# Mutating a minibinder against YjaG

The target is the uncharacterized protein YjaG from Salmonella typhi.

Target sequence: MLQNPIHLRLERLESWQHVTFMACLCERMYPNYAMFCKQTEFGDGQIYRRILDLIWETLTVKDAKVNFDSQLEKFEEAIPAADDYDLYGVYPAIDACVALSELMHSRLSGETLEHAIEVSKTSITTVAMLEMTQAGREMTDEELKTNPAVEQEWDIQWEIFRLLADCEERDIELIKGLRADLREAGESNIGINFQQ

Starting binder sequence: MILTKEEKRKLTLKELLEYAKNQPGVHEGAPEIMAKKPPPDTPQGKLYKKYQELPKGKKEWLVEKARRYLRGEPPPPR

This is the structural model for those sequences.
């Protein structure tokens, strides 16, 4: 998994900032899952959107509560098995599901730092795998560090981090703005757009 | 236009996302690749399977960890 100094910096943030960081990355990865679901008619492509919307609600509405154990049970059936599909797109879809599962587990465990680091790495892994697939060869960690697509995804994670780190207390308008910016952009971490 | 790291850091998130969307040579062909069959015996296909298998095993562990936490039990071994 790729290493980056952002993972040490995340230690300085609080739980709501970790959860918001993860929600941003899940929002960015969602088009990969949605496109897969549309192409294969797999499951309910809307369950990902519904869970993510519930998560955003827990960040922006004071008394919002979500039973994440129940949501994780429902979501397990919405994760495609790689062996059932003979198309590349299943892998970015699974990565998006892993990220959302990490986020949900963070709400149960309270270990939001560890989960935020794993979501950060999952997002970069999706990008790195596409780059190696397009290149037709494996790349070393040092080649990936200077790869333009991988650098671009690190830059986006760093900007989300900086916006969150500048807060002294939970900032509802910042959280809503992050969600809006990511949905409005519509492009995933590997350049997939699923705005019908 | 290609921006330096320092120039990119001056952008708002919205501007950075728009820059990313339009960066030449980045993610070109991704929609086509998403719909392709992965070649079963190529180095790329084998490499991708290795990376993806980690998330599956970890997903199963994370689900069990959450269930034990709700029951007040210690986490499962990794």
């Amino acid at each position: 998994m790729l290493q980056n100094p952002i993972h040490l910096r995340l230690e300085r943030l609080e739980s709501w900032q970790h959860v918001t960081f993860m929600a941003c990355l899940c929002e960015r990865m969602y088009p990969n899952y949605a496109m897969f679901c549309k192409q294969t008619e797999f499951g309910d492509g809307q369950i990902y959107r519904r869970i993510l919307d519930l998560i955003w609600e827990t960040l922006t509405v004071k008394d919002a509560k979500v039973n994440f154990d129940s949501q994780l049970e429902k979501f397990e059936e919405a994760i495609p098995a790689a062996d059932d599909y003979d198309l590349y797109g299943v892998y970015p879809a699974i990565d998006a599901c892993v990220a959302l599962s990490e986020l949900m587990h963070s709400r149960l465990s309270g270990e939001t730092l560890e989960h935020a680091i794993e979501v950060s790495k999952t997002s970069i892994t999706t990008v790195a795998m596409l780059e190696m697939t397009q290149a037709g060869r494996e790349m070393t960690d040092e080649e990936l560090k200077t790869n333009p697509a991988v650098e671009q995804e690190w830059d986006i994670q760093w900007e989300i981090f900086r916006l969150l780190a500048d807060c002294e207390e939970r900032d509802i308008e910042l959280i809503k703005g992050l969600r809006a910016d990511l949905r409005e952009a519509g492009e995933s971490n590997i350049g997939i757009n699923f705005q019908q | 236009m290609i921006l330096t790291k320092e120039e990119k850091r001056k952008l708002t998130l919205k501007e950075l996302l728009e820059y990313a969307k339009n960066q030449p040579g980045v993610h070109e062909g991704a929609p086509e690749i998403m719909a392709k069959k992965p070649p079963p015996d190529t180095p790329q296909g084998k490499l991708y399977k290795k990376y993806q298998e980690l998330p599956k095993g970890k997903k199963e562990w994370l689900v069990e960890k959450a269930r034990r936490y709700l029951r007040g039990e210690p986490p499962p071994p990794r």

Nothing here is measured experimentally; structures and binding effects alike are computational predictions.

## The helices facing YjaG

Is the binder mutation Q52L tolerated without loss of affinity?

Result: Yes, predicted affinity is about unchanged. Q52, on binder helix 4, rests against target Y91, whereas leucine finds no lasting partner, so that contact seems dispensable. Only improvements are carried forward, and the starting design remains the current lead.

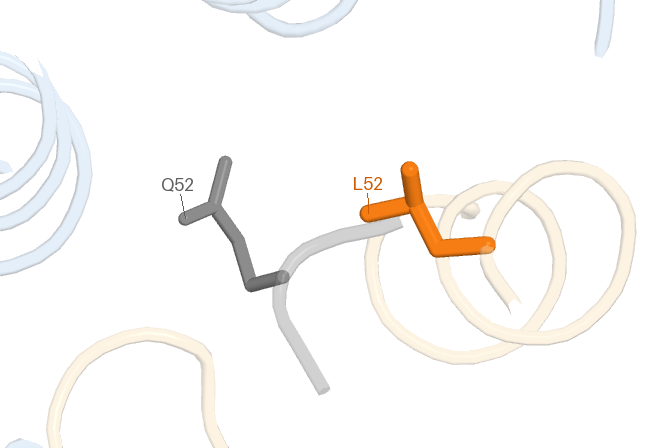
Q52L, with the old binder overlaid on the new pose, the old side chain gray and the new one orange; target residues, blue in other close-ups, are too distant to appear. The close-ups each come from a single predicted structure, whose polar contacts are dashed; some don't hold up in repeat predictions, and the text doesn't count them.

How does L17Y/V63S affect the thermodynamic favourability of binding?

Result: It is predicted to go down. On helix 2, L17 sits among target I156, D181, L182 and A185; tyrosine leaves D181 and hydrogen-bonds to target R28. On helix 5, serine gives up valine's contact with target H105. Either a bulky polar ring in a largely hydrophobic patch or the lost valine packing could be responsible.

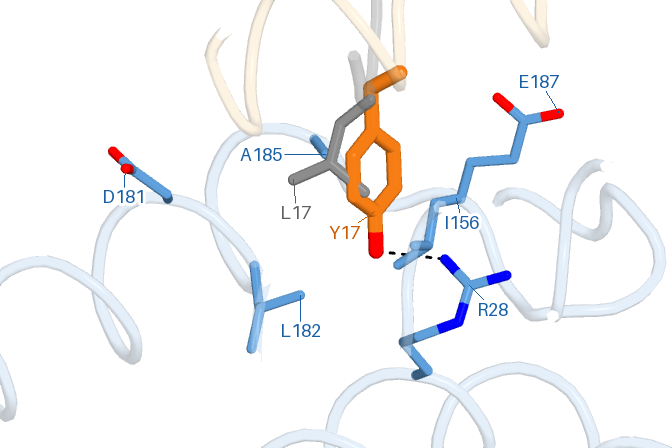
L17Y among target R28, I156, D181, L182 and A185.

Does K65Y affect how the binder binds the target?

Result: It doesn't appear to in the predictions. Neither lysine nor tyrosine at this helix 5 position keeps a steady hold on YjaG.

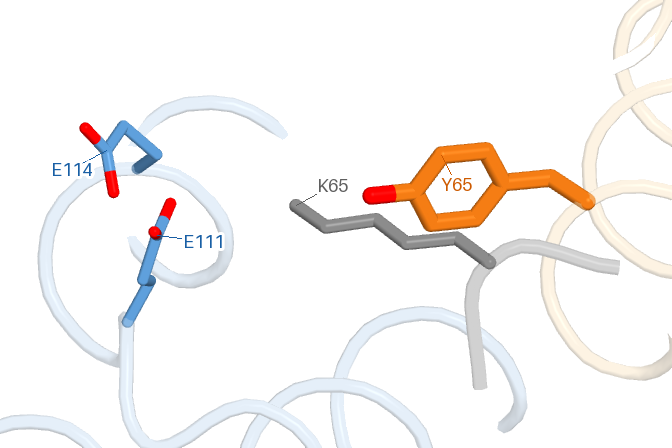
K65Y with target E111 and E114.

Is binding worse or better with Y48F/Q52H?

Result: Neither; modelled binding is unchanged, although the pose shifts. On helix 4, F48 keeps tyrosine's contacts with target Y88 and Y91, suggesting that the hydroxyl is not essential. H52 still touches target Y91, reaches target M129 and hydrogen-bonds to target Y88, with no net benefit.

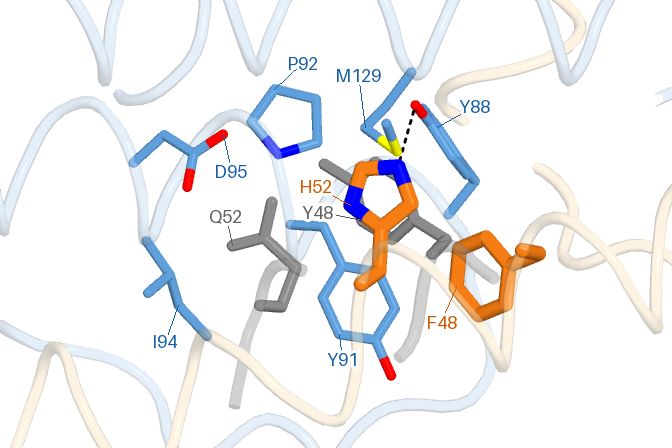
Y48F/Q52H near target Y88, Y91 and M129.

Does K37Y/Y48W raise binding?

Result: It doesn't; computed binding is flat. Binder loop residue 37 lies against target D86 as either lysine or tyrosine. The larger W48 keeps target Y88 but trades target Y91 for packing and a hydrogen bond with target T133.

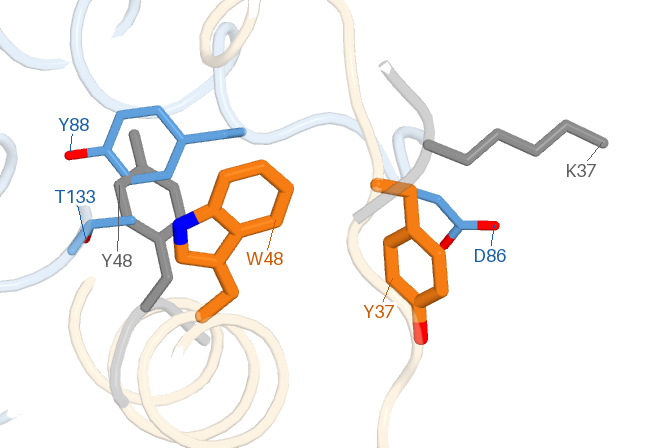
K37Y/Y48W with target D86, Y88 and T133, the old binder overlaid on the new pose.

Does P31A give the target a stronger partner than the current lead?

Result: No, an equivalent one is predicted. P31, on helix 3, leans on target I192, while alanine only grazes target M35 and I192. The proline ring's packing apparently contributes little.

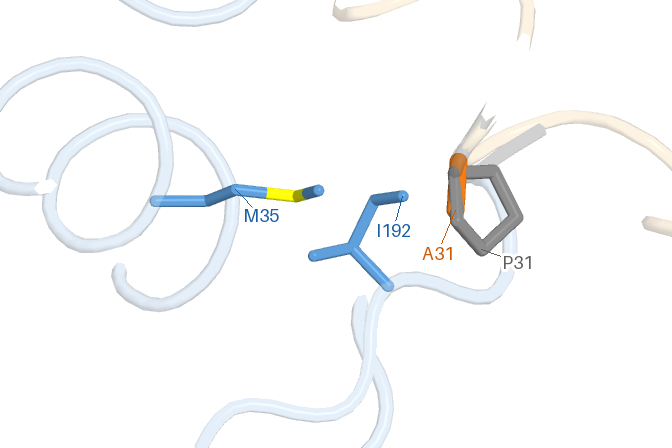
P31A beside target M35 and I192.

## Helix 4 and the surrounding interface

Is Q52R tolerated without loss of affinity?

Result: Yes, and predicted affinity even improves, making this mutant the current lead. Where glutamine touches target Y91, arginine forms a salt bridge with target D86 and hydrogen-bonds to the backbone of target A82 and Y85. Binder Y48 also gains hydrogen bonds to target D86 and L87. A long, positive side chain plausibly suits this acidic loop in a way that leucine and histidine do not.

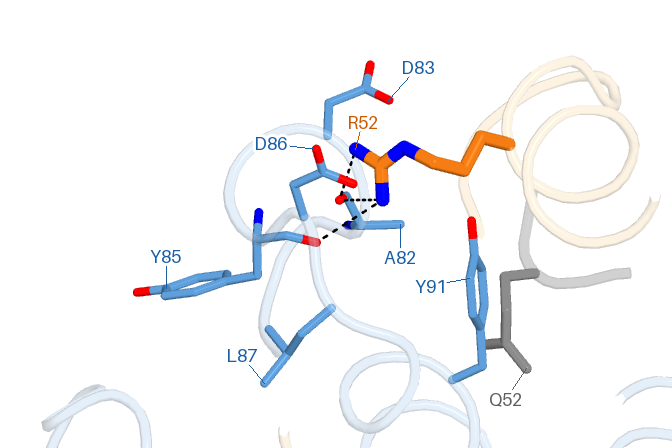
Q52R with target A82, Y85, D86 and Y91, the old binder overlaid on the new pose.

What does L17V/A66Q do to the favourability of binding?

Result: It goes down in the model. The shorter V17 keeps target I156 and A185 but no longer reaches target D181 or L182. On helix 5, A66 only brushes target H105, whereas glutamine hydrogen-bonds to it and meets target L72. Both mutants that replace L17 fare worse, which hints that leucine fits best, though neither changes it alone.

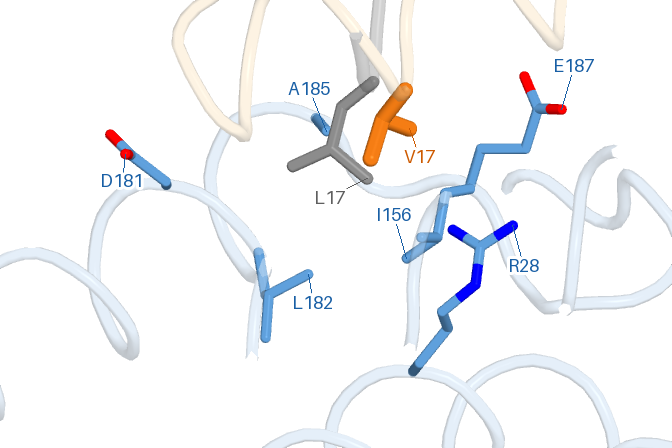
L17V among target I156, D181, L182 and A185.

Does P55K change how the binder binds the target?

Result: It seems to: predicted binding improves greatly, and this mutant becomes the current lead, with Q52R retained. P55, on helix 4, has no stable target contact. Lysine lies along target Y91 and M129 and forms a salt bridge with target D95. The gain probably reflects both its hydrocarbon stem and its charged tip, and removing proline may also steady the helix.

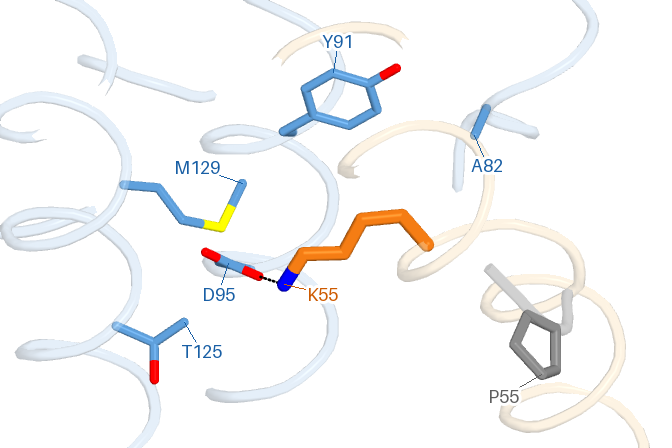
P55K with target Y91, D95 and M129, the old binder overlaid on the new pose.

Is binding worse or better with M34L?

Result: Neither; it is predicted to stay level. On helix 3, leucine keeps methionine's backbone hydrogen bond to target G89 and its packing against target G89, P92 and I192. It exchanges target N32 and M35 for target Y88 and I190, so either hydrophobic side chain seems to fit.

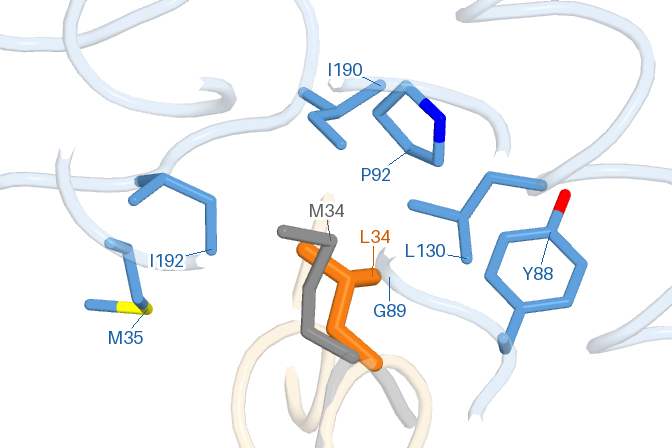
M34L among target M35, Y88, G89, P92, I190 and I192.

Does Y48K raise binding?

Result: It doesn't; modelled binding is flat. Lysine loses the ring's contact with target Y88, stays against target L87 and Y91, and adds a salt bridge to target D86. The new charge pair may simply offset the lost aromatic packing.

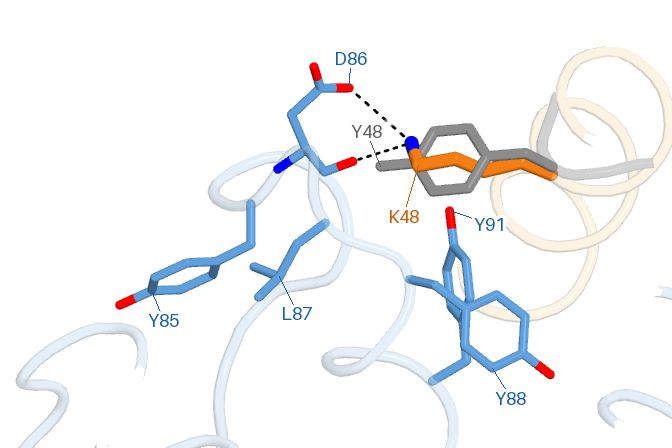
Y48K beside target D86, L87, Y88 and Y91.

## Contacts along helices 1, 2, 3 and 5 and the loops

Does R9E/Q23R make a stronger partner than the current lead?

Result: No, the computed outcome is equivalent. On helix 1, R9 lies against the like-charged target R162, but glutamate loses that contact without forming a salt bridge. Binder loop residue 23 only skims target P148 and Q152, before and after.

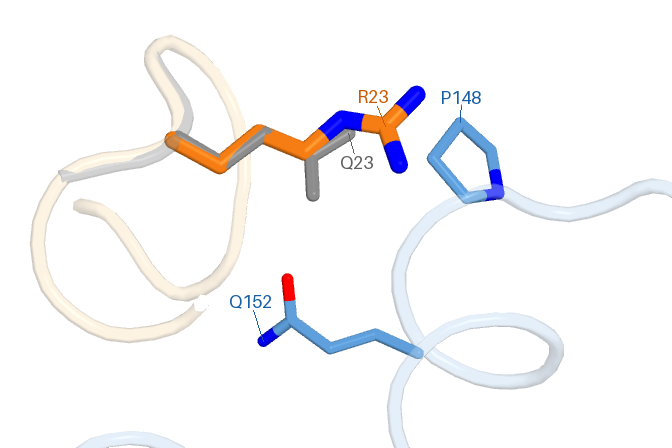
Q23R near target P148 and Q152.

Is H27V/K59I tolerated without loss of affinity?

Result: Yes, with predicted affinity unchanged. In the binder loop, valine keeps target G191 but loses histidine's hydrogen bonds to the backbone of target N189 and I190. On helix 5, isoleucine gives up lysine's hydrogen bond to the target I79 backbone and settles against target I79, I94, C97 and V98. Added hydrophobic packing may balance the lost polar contacts.

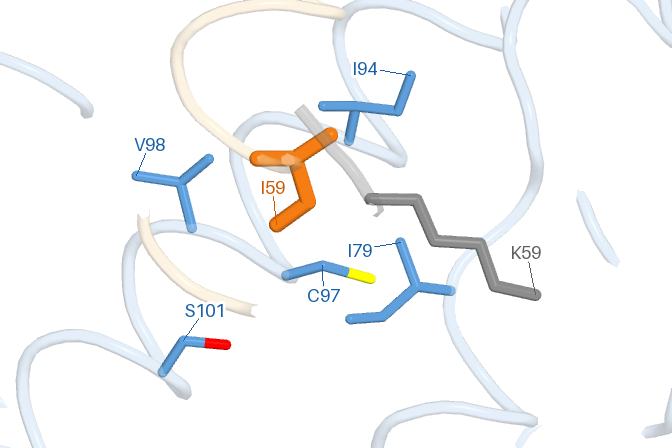
K59I with target I79, I94, C97 and V98, the old binder overlaid on the new pose.

How is the favourability of binding affected by L13F?

Result: It is unaffected in the model. On helix 2, phenylalanine keeps leucine's contacts with target E159, I160 and L163 and extends to target L178, D181 and L182. Binder L17 meanwhile loses target I156, so the larger ring may only redistribute the packing.

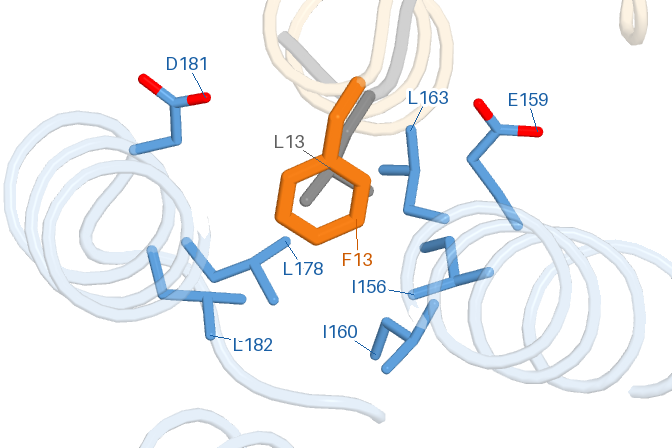
L13F among target E159, I160, L163, L178, D181 and L182.

Does M34L/K65R affect binding to the target?

Result: It seems to: predicted binding improves slightly, and both mutations join the current lead. L34 again picks up target Y88 and I190. K65 by now pairs with target E102 and touches target H105; arginine keeps both contacts and adds a hydrogen bond to target S101. Since M34L alone is neutral, the small gain presumably comes from K65R or from the combination.

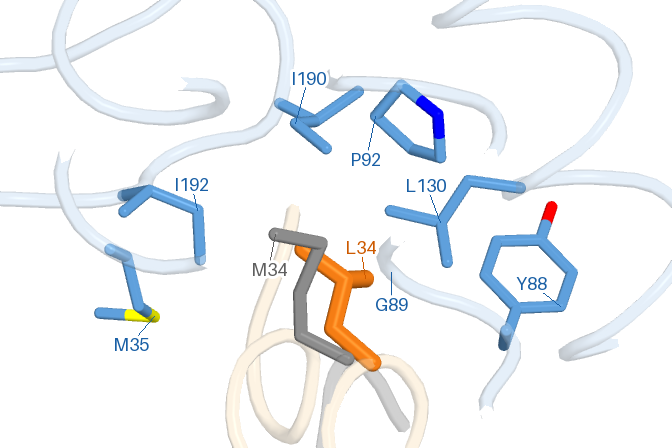
M34L with target Y88, G89, P92, I190 and I192.

Is binding worse or better with K36A?

Result: Worse, according to the prediction. This binder loop residue keeps its backbone hydrogen bond to target Y88 either way, so its own contacts do not explain the drop. Binder L34 loses target P92 and binder L47 loses target M132, which may signal an indirect effect.

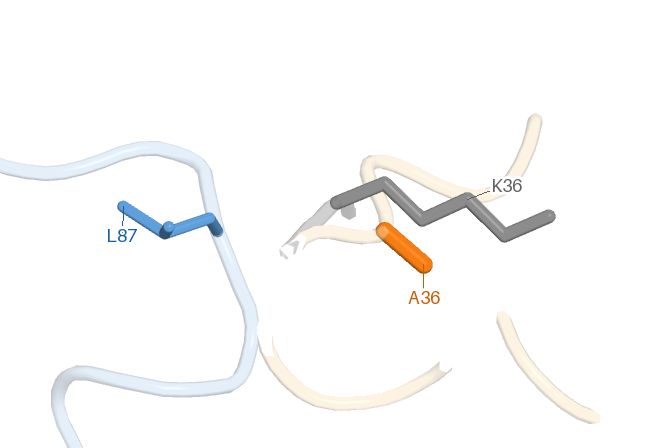
K36A beside target L87.

Does K5Q raise binding?

Result: It doesn't; computed binding holds level. On helix 1, K5 forms a salt bridge with target D155, which glutamine scarcely reaches. Binder K8 also pairs with that aspartate in the current lead, perhaps making K5 redundant.

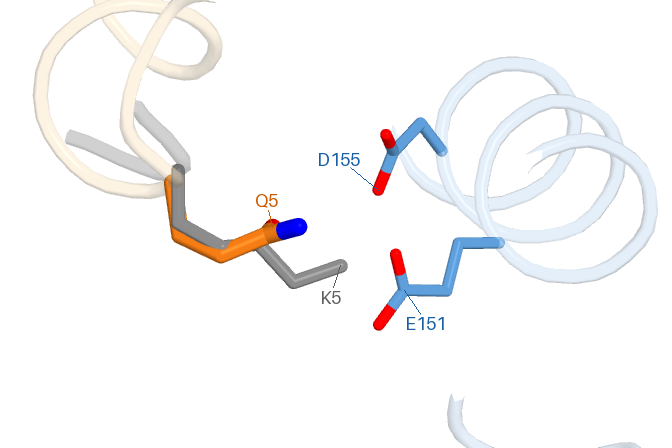
K5Q near target E151 and D155.

Does A35H give YjaG a stronger partner than the current lead?

Result: No, an equivalent one is expected. On helix 3, alanine makes only glancing contact with target Q39 and L87, while histidine rests on target M35 and hydrogen-bonds to target Q39. Binder E28, P31 and I33 lose contacts, possibly cancelling any benefit.

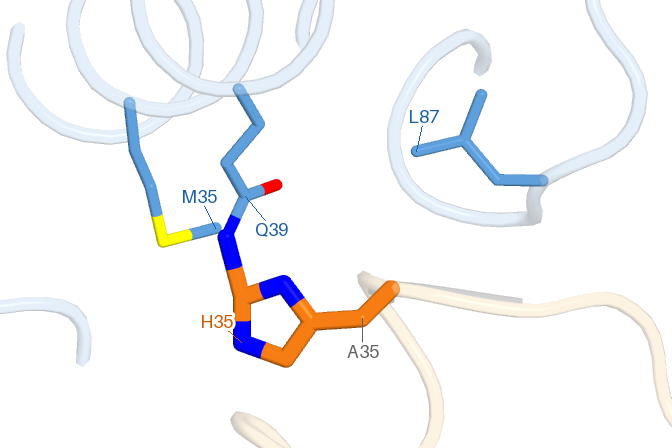
A35H with target M35, Q39 and L87.

Is R65S tolerated without loss of affinity?

Result: Yes, predicted affinity is about the same, and the current lead stands. Serine hydrogen-bonds to target H105 but gives up arginine's links to target S101 and E102. Those links therefore look dispensable, which cautions against crediting them with the earlier slight gain.

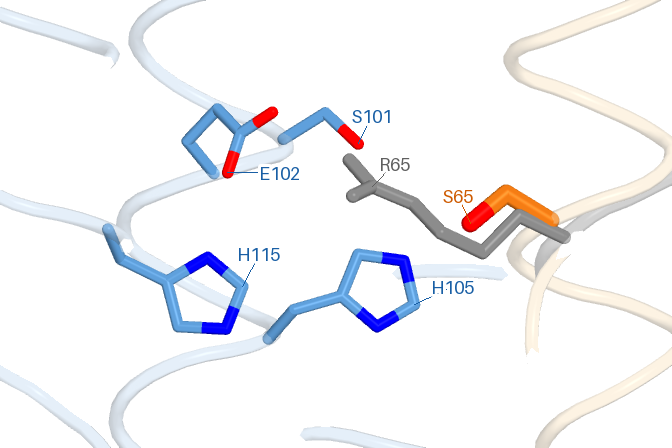
R65S near target S101, E102 and H105.

## The whole interface

The best design carries M34L/Q52R/P55K/K65R. It is predicted to bind far better than the starting design, with a confidently modelled interface.

Final binder sequence: MILTKEEKRKLTLKELLEYAKNQPGVHEGAPEILAKKPPPDTPQGKLYKKYRELKKGKKEWLVERARRYLRGEPPPPR

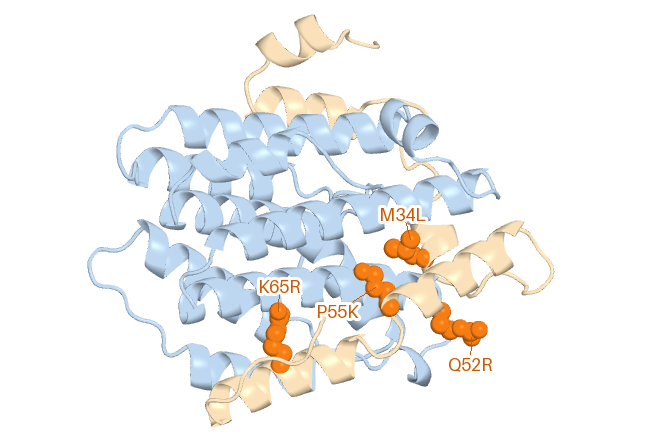
The final complex, with the target pale blue, the binder pale orange and the side chains that differ from the start as orange spheres.

The predictions chiefly favour long, positive side chains on binder helix 4. Lysine at 55 gives the largest gain, packing against target Y91 while pairing with target D95. Arginine at 52 also helps, although its salt bridge to target D86 does not persist in the final model, where R52 rests on target Y91 and binder K37 pairs with the aspartate. Charge alone seems insufficient, since lysine at 48 adds a salt bridge without benefit.

Around these positions, the favoured design keeps hydrophobic side chains: binder L13, L16 and L17 against the target surface that includes I156, I160 and L182, and binder I33 and L34 beside target Y88. Binder position 34 accepts methionine or leucine, 13 accepts leucine or phenylalanine, and 48 and 65 tolerate varied chemistry.

The predictions argue against trimming binder K36 to alanine, and against L17Y/V63S and L17V/A66Q, so lysine at 36 and leucine at 17 are the safer choices. They show no reward for extra bulk at binder positions 13 or 35, even when it adds contacts.